Designing an antibody against a Bacillota RNA-binding protein

How can one binding surface accommodate greasy side chains, acidic groups and exposed backbone, all close together? Nonpolar groups gain from being covered, whereas polar groups give up water on burial and need partners in return. That is the problem posed by this site on an RNA-binding protein from Bacillota, and our binder is an antibody Fv with a heavy and a light chain. All structures and binding effects described here are computed, and none has been measured.

Target sequence: MRLVLIGQKRATASSLLRYEIEGERIPQVGDLSIVTDWEGVPRCVIETTEITIIPFSDITYDICKREGEDDTLESWVEGHAHFFKEDGKQLGYEFSDDMLVVFEDFEVVYQV

Starting antibody: VH: QVQLQQSGTELKKPGASVKISCKATGYDFEIHFMEWIKQRPGHGLEWIGEIHPKSRNTNYNENFKGKATFTANTSSNTVYMQLSSLTSEDSAVYYCARQDYYEMQSYWGQGTLVTVSA VL: DIVMTQSQKFMSTSVGDRVSVTCKASQNIQFLLAWYQEKPGQSPKTLIYSATKRASGVPDRFTGSASGTDFTLTITNVQSEDLAEYFCQQLFQYPFTFGGGTKLEIK

Modelled complex:
Amino acid sequence: MRLVLIGQKRATASSLLRYEIEGERIPQVGDLSIVTDWEGVPRCVIETTEITIIPFSDITYDICKREGEDDTLESWVEGHAHFFKEDGKQLGYEFSDDMLVVFEDFEVVYQV
Amino acid sequence: QVQLQQSGTELKKPGASVKISCKATGYDFEIHFMEWIKQRPGHGLEWIGEIHPKSRNTNYNENFKGKATFTANTSSNTVYMQLSSLTSEDSAVYYCARQDYYEMQSYWGQGTLVTVSA
Amino acid sequence: DIVMTQSQKFMSTSVGDRVSVTCKASQNIQFLLAWYQEKPGQSPKTLIYSATKRASGVPDRFTGSASGTDFTLTITNVQSEDLAEYFCQQLFQYPFTFGGGTKLEIK
């Protein structure tokens, strides 16, 4: 959340399978979302500007750098492989290199 | 083995409604969206929308809002589509199909013919 | 809505030939495209998902490829049982639209 407010984090990544298992609509360009702090207090509104859905193995640094959390592709891959493996245990899917990842690019459109 | 079994042919008069069933076997019914597709000669295939059986969440093609309504019965692994206020434009074959975002693979029912005639 | 265009409505080929069915998207759909086969008297069957991946039980003579917004289903060593209509569908953005279909005849 802090990285979003300073403009460093401009994308987020999630598994496509999470949307299917939870029965949620895939994000669409133009969607507005309220970003809260860990206490649930609204801090900003973001607007989805681009959606990219690609296999985990096809992610390039040009894509993942927009998340603003990693300096290298290797760091991103290691961290997100771990994250998706844990997420898969919790939700009941298995991580694989060819699983689809949803990258959601966004802009802060209002800040409290 | 995934199988989708749809209810049989329907003959209806204009202004009536119809409810088509699609019974699923061979996979985890509750966590996959079920798609509905219309096929009319000369008009190709149209995506009507989808329902998630566990959450009951639905997504409709705007062109079918008010026309189509989806429901699901998780105890019988069955989804339903109701078409209201039938006209001759609703005469078509209707398919259910399972979505699988993990492999993006769809399985299709055998189709249900609906004929609307005075 | 994303428009999916299959410019050829009909194609004719011979057993043993190579044929390519094309599908063009009106905007970027990444690779979220499926190819379906509808044989006479049967419901559609998925051949290709994610633009290039073969569905289970589909012979390796069916291949999918993508270049930008242009998608191709290639059938090598065409068999008589390949007589069907072939449809593409994009699965990227609601509503999930279909191409108009291509009927393949085997001489």
């Amino acid at each position: 959340m802090r990285l979003v407010l300073i403009g460093q984090k401009r994308a987020t990544a999630s598994s496509l399978l999470r949307y299917e298992i939870e029965g949620e609509r895939i994000p669409q360009v133009g969607d507005l979302s309220i970003v809260t702090d860990w206490e649930g207090v609204p801090r900003c509104v973001i607007e989805t500007t681009e959606i990219t859905i690609i296999p985990f193995s096809d992610i390039t640094y040009d894509i993942c750098k927009r998340e603003g959390e990693d300096d290298t592709l290797e760091s991103w891959v290691e961290g997100h492989a771990h994250f998706f493996k844990e997420d898969g245990k919790q939700l009941g899917y298995e991580f694989s290199d060819d699983m689809l990842v949803v990258f959601e690019d966004f802009e802060v459109v209002y800040q409290v | 083995q995934v199988q989708l079994q749809q209810s049989g042919t329907e003959l209806k008069k204009p202004g009536a409604s119809v409810k088509i069933s699609c019974k699923a076997t061979g996979y985890d019914f509750e966590i996959h969206f079920m798609e509905w597709i219309k096929q009319r000669p000369g008009h190709g295939l149209e995506w009507i929308g989808e329902i998630h059986p566990k959450s009951r969440n639905t997504n409709y093609n705007e062109n079918f809002k008010g026309k189509a309504t989806f429901t699901a019965n998780t105890s019988s692994n069955t989804v339903y589509m109701q078409l209201s206020s039938l006209t001759s434009e609703d005469s078509a074959v209707y398919y259910c199909a399972r979505q699988d975002y993990y492999e993006m693979q769809s399985y299709w029912g055998q189709g249900t013919l609906v004929t609307v005639s005075a | 809505d994303i428009v999916m265009t299959q410019s050829q409505k009909f194609m004719s080929t011979s057993v043993g030939d190579r044929v390519s069915v094309t599908c063009k998207a009106s905007q970027n759909i990444q690779f979220l495209l499926a190819w379906y086969q509808e044989k006479p008297g049967q419901s559609p069957k998925t051949l290709i998902y994610s633009a290039t991946k073969r569905a289970s039980g589909v012979p390796d003579r069916f291949t999918g490829s993508a270049s930008g917004t242009d998608f191709t289903l290639t059938i090598t060593n065409v068999q008589s049982e390949d007589l069907a209509e072939y449809f593409c569908q994009q699965l990227f953005q609601y509503p999930f639209t279909f191409g108009g279909g291509t009927k393949l005849e085997i001489k």

Residues are numbered sequentially along each chain, without an antibody numbering scheme. In the starting model, the heavy chain covers a helix and the following loop of the target, from Leu16 to Ile26, while the light chain lies mainly against the target strand from Ile51 to Pro55. Each round tests a mutation against the parent sequence, meaning the best design so far.

Round 1. Heavy F33L replaces a CDR-H1 phenylalanine that rests against target Gly23. Predicted affinity is much lower. The variant cannot be placed on the target with confidence, so its contacts are unknown. Glycine leaves its backbone exposed, and a flat ring probably covers that surface better than a branched leucine can.

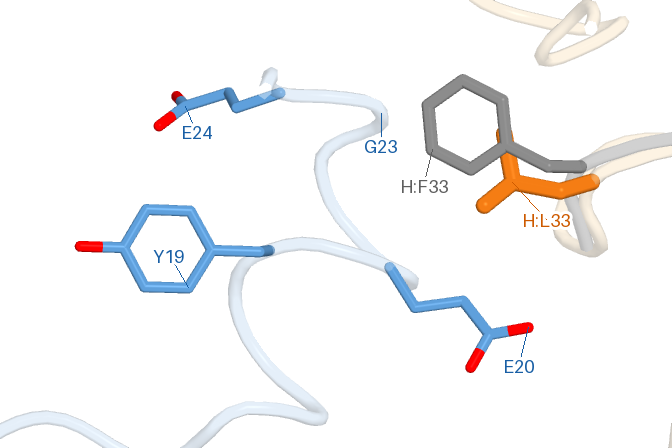
Heavy F33L near target Tyr19, Glu20, Gly23 and Glu24, with the variant laid onto the parent's pose, the old side chain in gray, the new one in orange and target residues in blue. Only one of the repeated predictions is pictured each time, with dashes for its possible hydrogen bonds; the description keeps to bonds found in a majority of the models.

Round 2. Heavy S55H enlarges a CDR-H2 serine that only grazes target Glu22 and Gly23. The modelled interaction stays about the same, and the serine is kept. Histidine lies against Glu22 and hydrogen-bonds to its backbone. Elsewhere, light Gln30 gains contact with target Ile53, but heavy Met104 loses target Leu100 and light Phe31 loses target Ile53 and Ile54. The gains and losses may simply cancel.

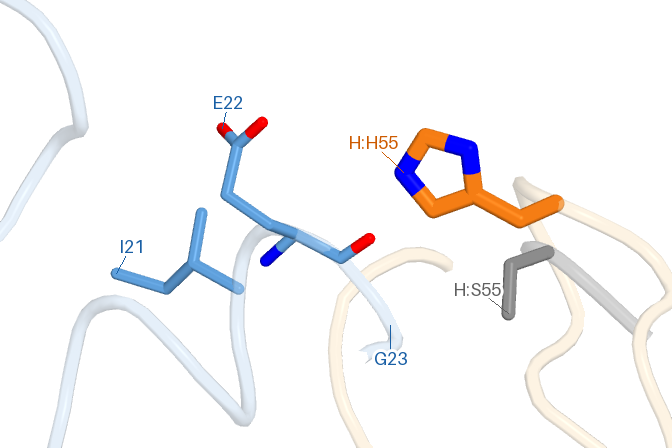
Heavy S55H with target Ile21, Glu22 and Gly23.

Round 3. Light K53N changes a CDR-L2 lysine that forms a salt bridge with target Asp98. The calculation strongly disfavors it and gives no reliable binding arrangement. Asparagine is shorter and neutral, so the likely cost is the loss of a positive charge able to reach the aspartate.

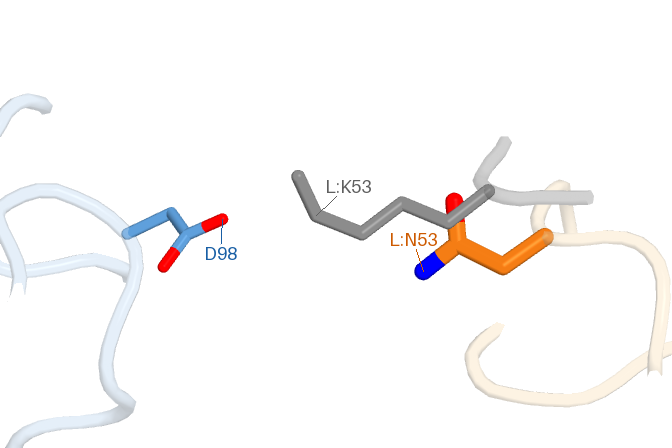
Light K53N with target Asp98.

Round 4. Light F92Y adds a hydroxyl to the CDR-L3 ring that contacts target Ile51 and Ile53. Predicted affinity is essentially unchanged, so phenylalanine stays. Tyrosine still touches Ile51 and hydrogen-bonds to its backbone, but no longer covers Ile53. A new hydrogen bond must repay the cost of displacing water, and this one seems only to break even.

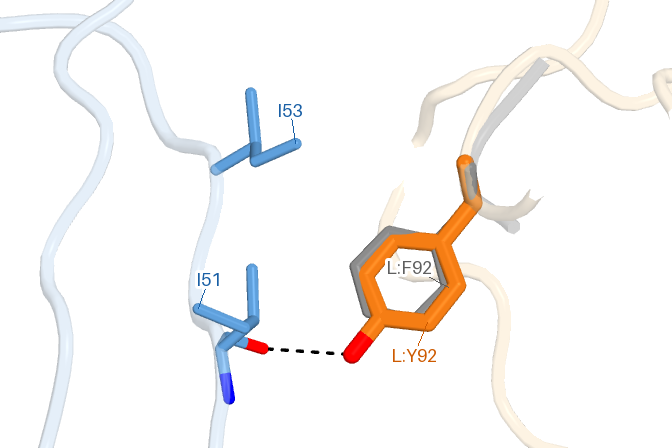
Light F92Y with target Ile51 and Ile53.

Round 5. Heavy I31V trims a carbon from a CDR-H1 isoleucine that leans on target Ile21. The calculation has no real preference, and the parent sequence stands. Valine preserves that contact, which suggests the extra carbon adds little. Meanwhile heavy His32 loses its packing against target Glu20, light Phe31 loses target Ile53 and Ile54, and light Gln30 picks up Ile53.

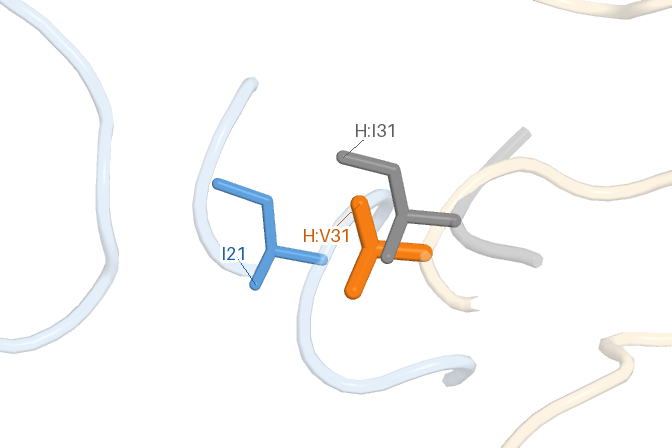
Heavy I31V with target Ile21.

Round 6. Light K53L returns to the lysine paired with target Asp98. The mutation is predicted to diminish binding sharply, and no dependable model of the complex emerges. A polar and a nonpolar replacement have now fared alike. Both remove the charge and shorten the side chain, which strengthens the inference that the salt bridge matters in this parent sequence.

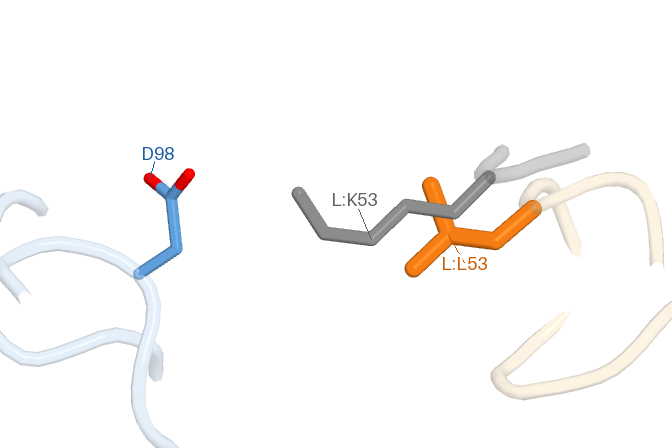
Light K53L with target Asp98.

Round 7. Light L32E puts an acid in place of the CDR-L1 leucine that sits against target Ile53. The modelled interaction gets far weaker, and the antibody's placement becomes uncertain. An isoleucine side chain offers a carboxylate nothing in exchange for its lost water, so this spot probably needs a nonpolar partner.

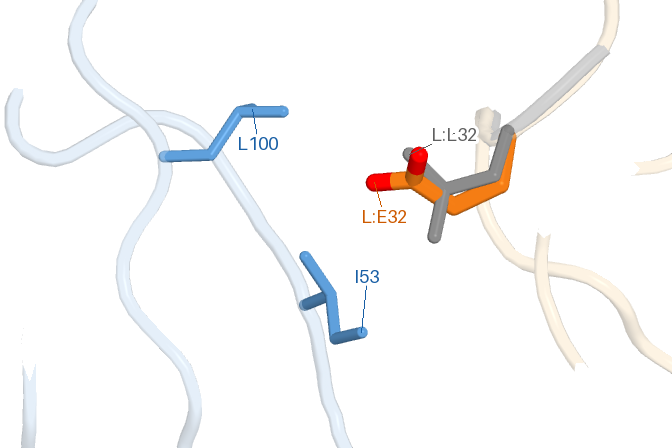
Light L32E near target Ile53 and Leu100, with the variant laid onto the parent's pose.

Round 8. Heavy Y102R replaces a CDR-H3 tyrosine that touches target Leu17 and hydrogen-bonds to target Ser96. This is predicted to boost binding greatly, and the variant becomes the parent sequence. Arginine keeps both interactions and adds a hydrogen bond to the backbone of target Glu94, although light Phe31 loses target Ile53 and Ile54. Its hydrocarbon stem can lie against leucine while its tip donates hydrogen bonds. The positive charge probably also suits a target loop bearing Glu94 and Asp98.

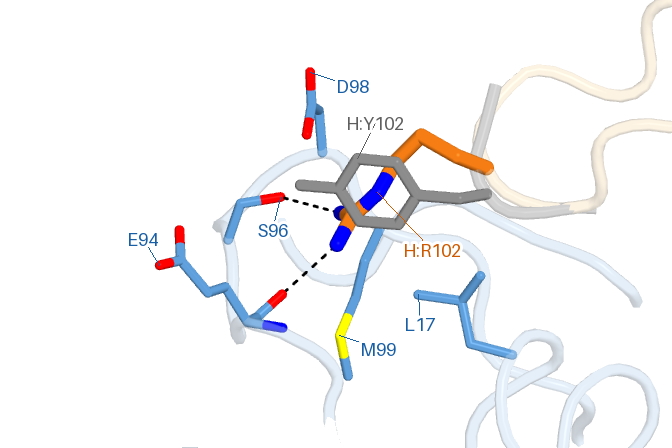
Heavy Y102R with target Leu17, Glu94, Ser96, Asp98 and Met99.

Round 9. Heavy N57T alters a CDR-H2 asparagine that hydrogen-bonds to the backbone of target Gly23. Against the new parent sequence, predicted affinity is much lower, so the mutation is dropped. No trustworthy structure is obtained. Threonine can also form hydrogen bonds, and the available contacts do not explain the loss.

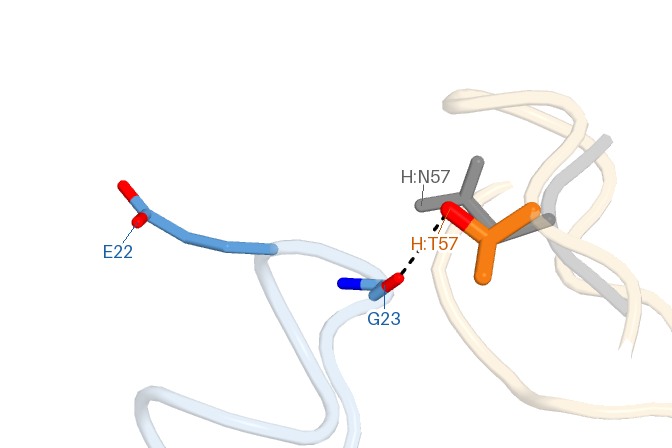
Heavy N57T with target Glu22 and Gly23.

Round 10. Light Q30H changes a CDR-L1 glutamine that, in the current parent sequence, hydrogen-bonds to the backbone of target Ile51 and Ile53. The modelled interaction gets weaker, and glutamine is retained. Histidine keeps the bond to Ile51 but only packs against target Thr52 and Ile53. Heavy Arg102 gains contacts with target Gly92 and Tyr93, while heavy His32, His52 and Tyr101 lose interactions with target Glu20, Ile21 and Ile26, respectively. A flexible amide may match the strand's backbone better than a rigid ring.

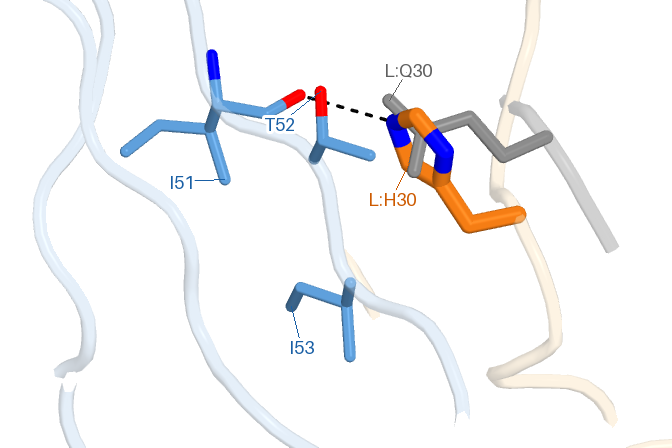
Light Q30H with target Ile51, Thr52 and Ile53.

Round 11. Heavy Q99I replaces a CDR-H3 glutamine that makes only glancing contact with target Glu20. The calculation favors it, and it joins heavy Y102R in the parent sequence. Isoleucine is just as marginal to the interface, so contacts do not account for the gain. A branched, nonpolar residue might steady the base of the loop, but that is conjecture.

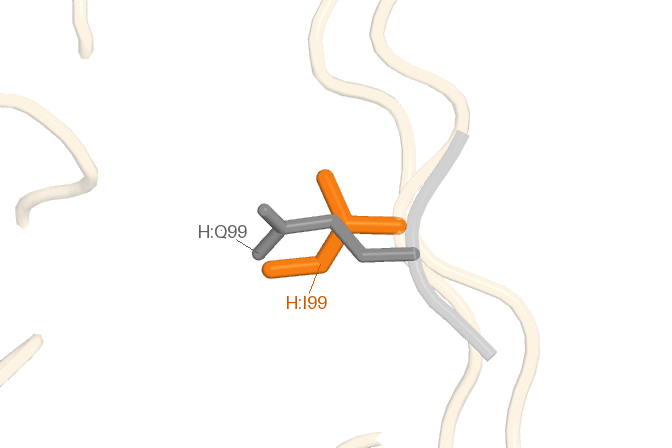
Heavy Q99I, with no target residue close enough to be drawn.

Round 12. Heavy N57T is tested again, now alongside heavy Ile99, with the asparagine still bonded to the backbone of target Gly23. This time predicted affinity hardly moves, and the parent sequence is unchanged. Threonine makes the same hydrogen bond, heavy Ser55 also bonds to Gly23, and heavy His52 loses its bond to the backbone of target Ile21. Threonine can evidently fit here. The contrast with round 9 may reflect the changed background or uncertainty in the calculation.

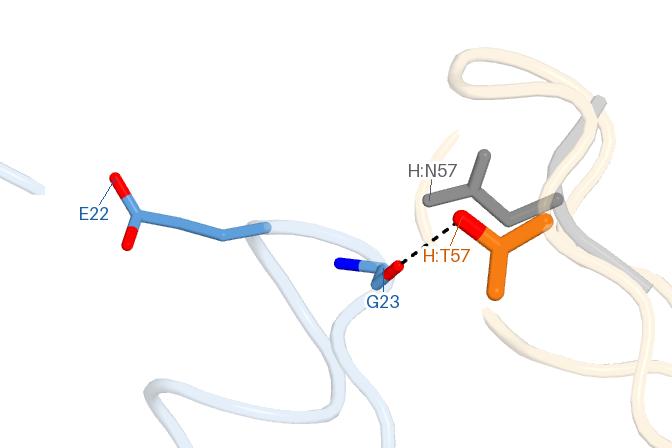
Heavy N57T in the Ile99 background, with target Glu22 and Gly23.

Round 13. Heavy M104V shortens a CDR-H3 methionine that now lies against target Leu16. The mutation is strongly disfavored by the calculation. Valine makes no lasting contact with the target. Heavy Tyr101 also loses target Ile26 and its backbone hydrogen bond to target Glu20, which bonds instead to the backbone of heavy Phe33 and no longer packs against heavy His32. Methionine's reach seems to matter both for touching Leu16 and for keeping its neighbors seated.

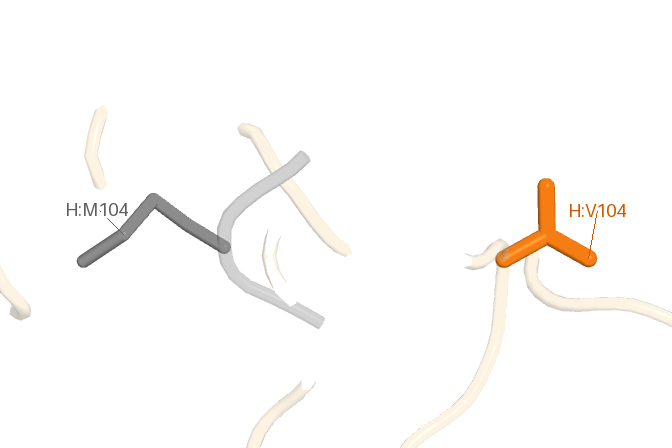
Heavy M104V, with the parent laid onto the variant's pose and no target residue close enough to be drawn.

Round 14. Heavy Y101N replaces the CDR-H3 tyrosine that contacts target Leu16, Glu20 and Ile26 and hydrogen-bonds to Glu20 through its own backbone. Predicted affinity is far lower, and the calculation settles on no credible arrangement. Asparagine has the same backbone atoms, so the loss probably comes from exchanging a broad ring for a small amide that cannot span this largely nonpolar patch.

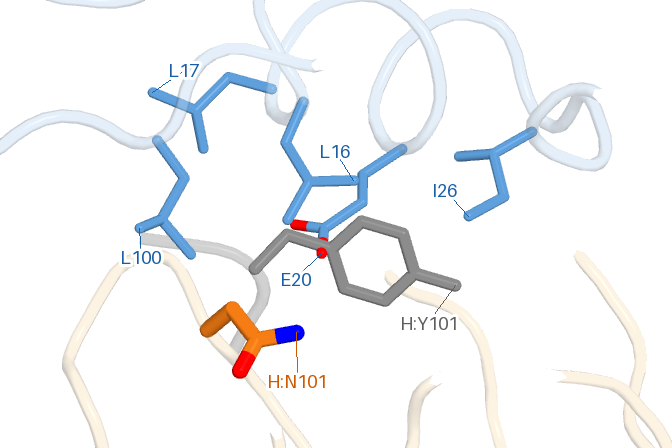
Heavy Y101N with target Leu16, Leu17, Glu20, Ile26 and Leu100.

Round 15. Heavy D100Y removes a CDR-H3 aspartate that sits near the like charge of target Glu20. The modelled interaction gets much weaker. Tyrosine finds no steady partner on the target, and the backbone bond to Glu20 again passes from heavy Tyr101 to heavy Phe33. Heavy Met104 loses target Leu16, and light Tyr94 loses its bond to the backbone of target Ile26. Either the aspartate helps shape the loop or the ring distorts it, apparently outweighing any relief of repulsion.

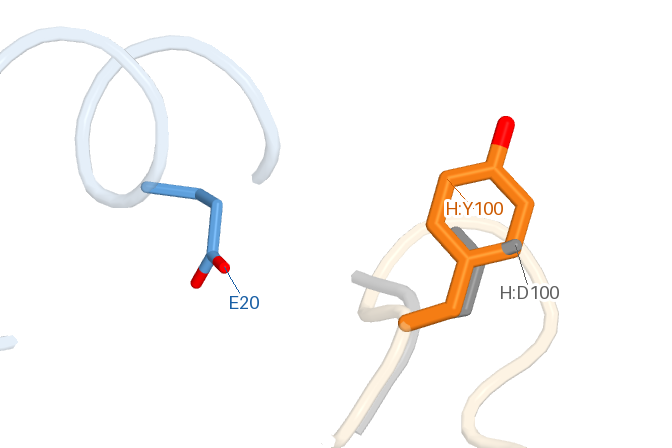
Heavy D100Y with target Glu20.

Round 16. Light Q93E introduces a charge at a CDR-L3 glutamine that just brushes target Gln28. The predicted effect on binding is negligible, so glutamine remains. Glutamate rests more fully against Gln28 but adds no hydrogen bond or salt bridge. Unlike light position 32, this spot faces a polar residue and may leave the charge in water.

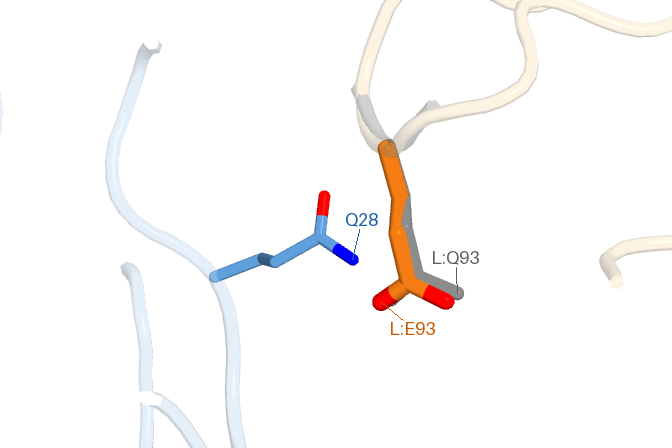
Light Q93E with target Gln28.

Round 17. Heavy S106L changes a CDR-H3 serine that has no persistent contact with the target. Predicted affinity is higher, and the mutation is carried forward. Leucine does not engage the target either, so the contacts offer no explanation. Better packing within the antibody, supporting the loop, is one possibility.

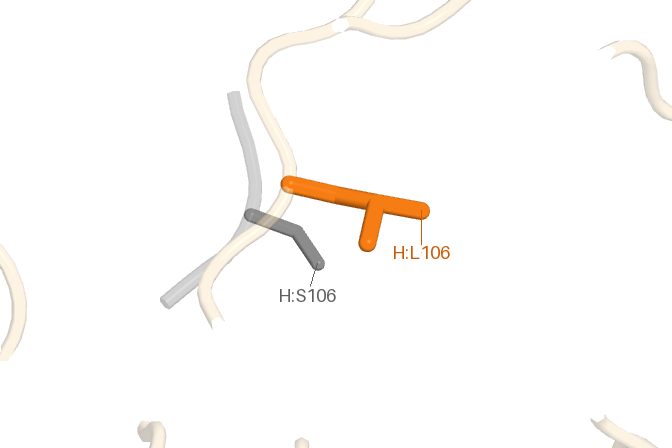
Heavy S106L, with no target residue close enough to be drawn.

The best design overall carries heavy Q99I/Y102R/S106L and the original light chain. Its predicted affinity is much higher than that of the starting antibody, and its interface is modelled with confidence.

Final antibody: VH: QVQLQQSGTELKKPGASVKISCKATGYDFEIHFMEWIKQRPGHGLEWIGEIHPKSRNTNYNENFKGKATFTANTSSNTVYMQLSSLTSEDSAVYYCARIDYREMQLYWGQGTLVTVSA VL: DIVMTQSQKFMSTSVGDRVSVTCKASQNIQFLLAWYQEKPGQSPKTLIYSATKRASGVPDRFTGSASGTDFTLTITNVQSEDLAEYFCQQLFQYPFTFGGGTKLEIK

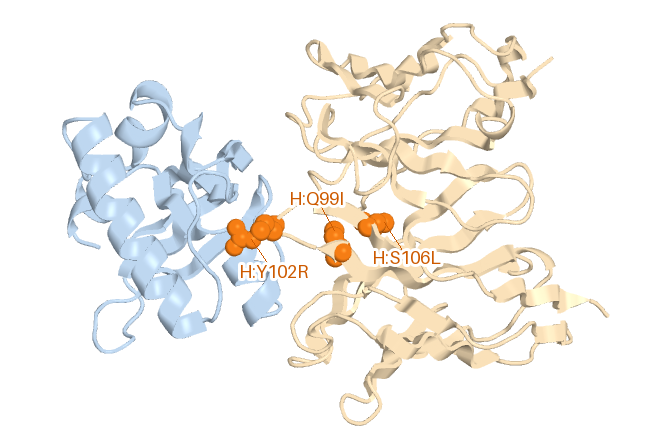
The whole final complex, with the target in pale blue, the antibody in pale orange and the side chains that differ from the start as orange spheres.

What does this target want from a binder? The predictions favor a CDR-H3 with a broad aromatic ring at heavy 101 over target Leu16, Tyr19, Glu20 and Ile26, and a long nonpolar side chain at heavy 104 reaching Leu16. At heavy 102 they favor arginine, which touches target Leu17 and hydrogen-bonds to the loop at Glu94 and Ser96. Isoleucine at heavy 99 and leucine at heavy 106 are also favored, apparently for indirect reasons.

Around this center, the predictions favor a flat ring at heavy 33 against target Gly23, a nonpolar residue at light 32 against target Ile53, and glutamine at light 30 along the target strand's backbone. Lysine is preferred at light 53, although its salt bridge to target Asp98 is not a steady feature of the final model. Heavy 31 and 55 and light 92 and 93 tolerate the substitutions tried, while the evidence at heavy 57 is mixed.

The calculations argue against shrinking the side chains at heavy 33, 101 or 104, placing an acid against target Ile53, and removing the charge at light 53. They also disfavor trading the aspartate at heavy 100 for tyrosine, even though that aspartate lies near another acid. An added contact tends to bring no predicted gain when existing ones are lost in exchange, so each mutation should be judged across the whole interface.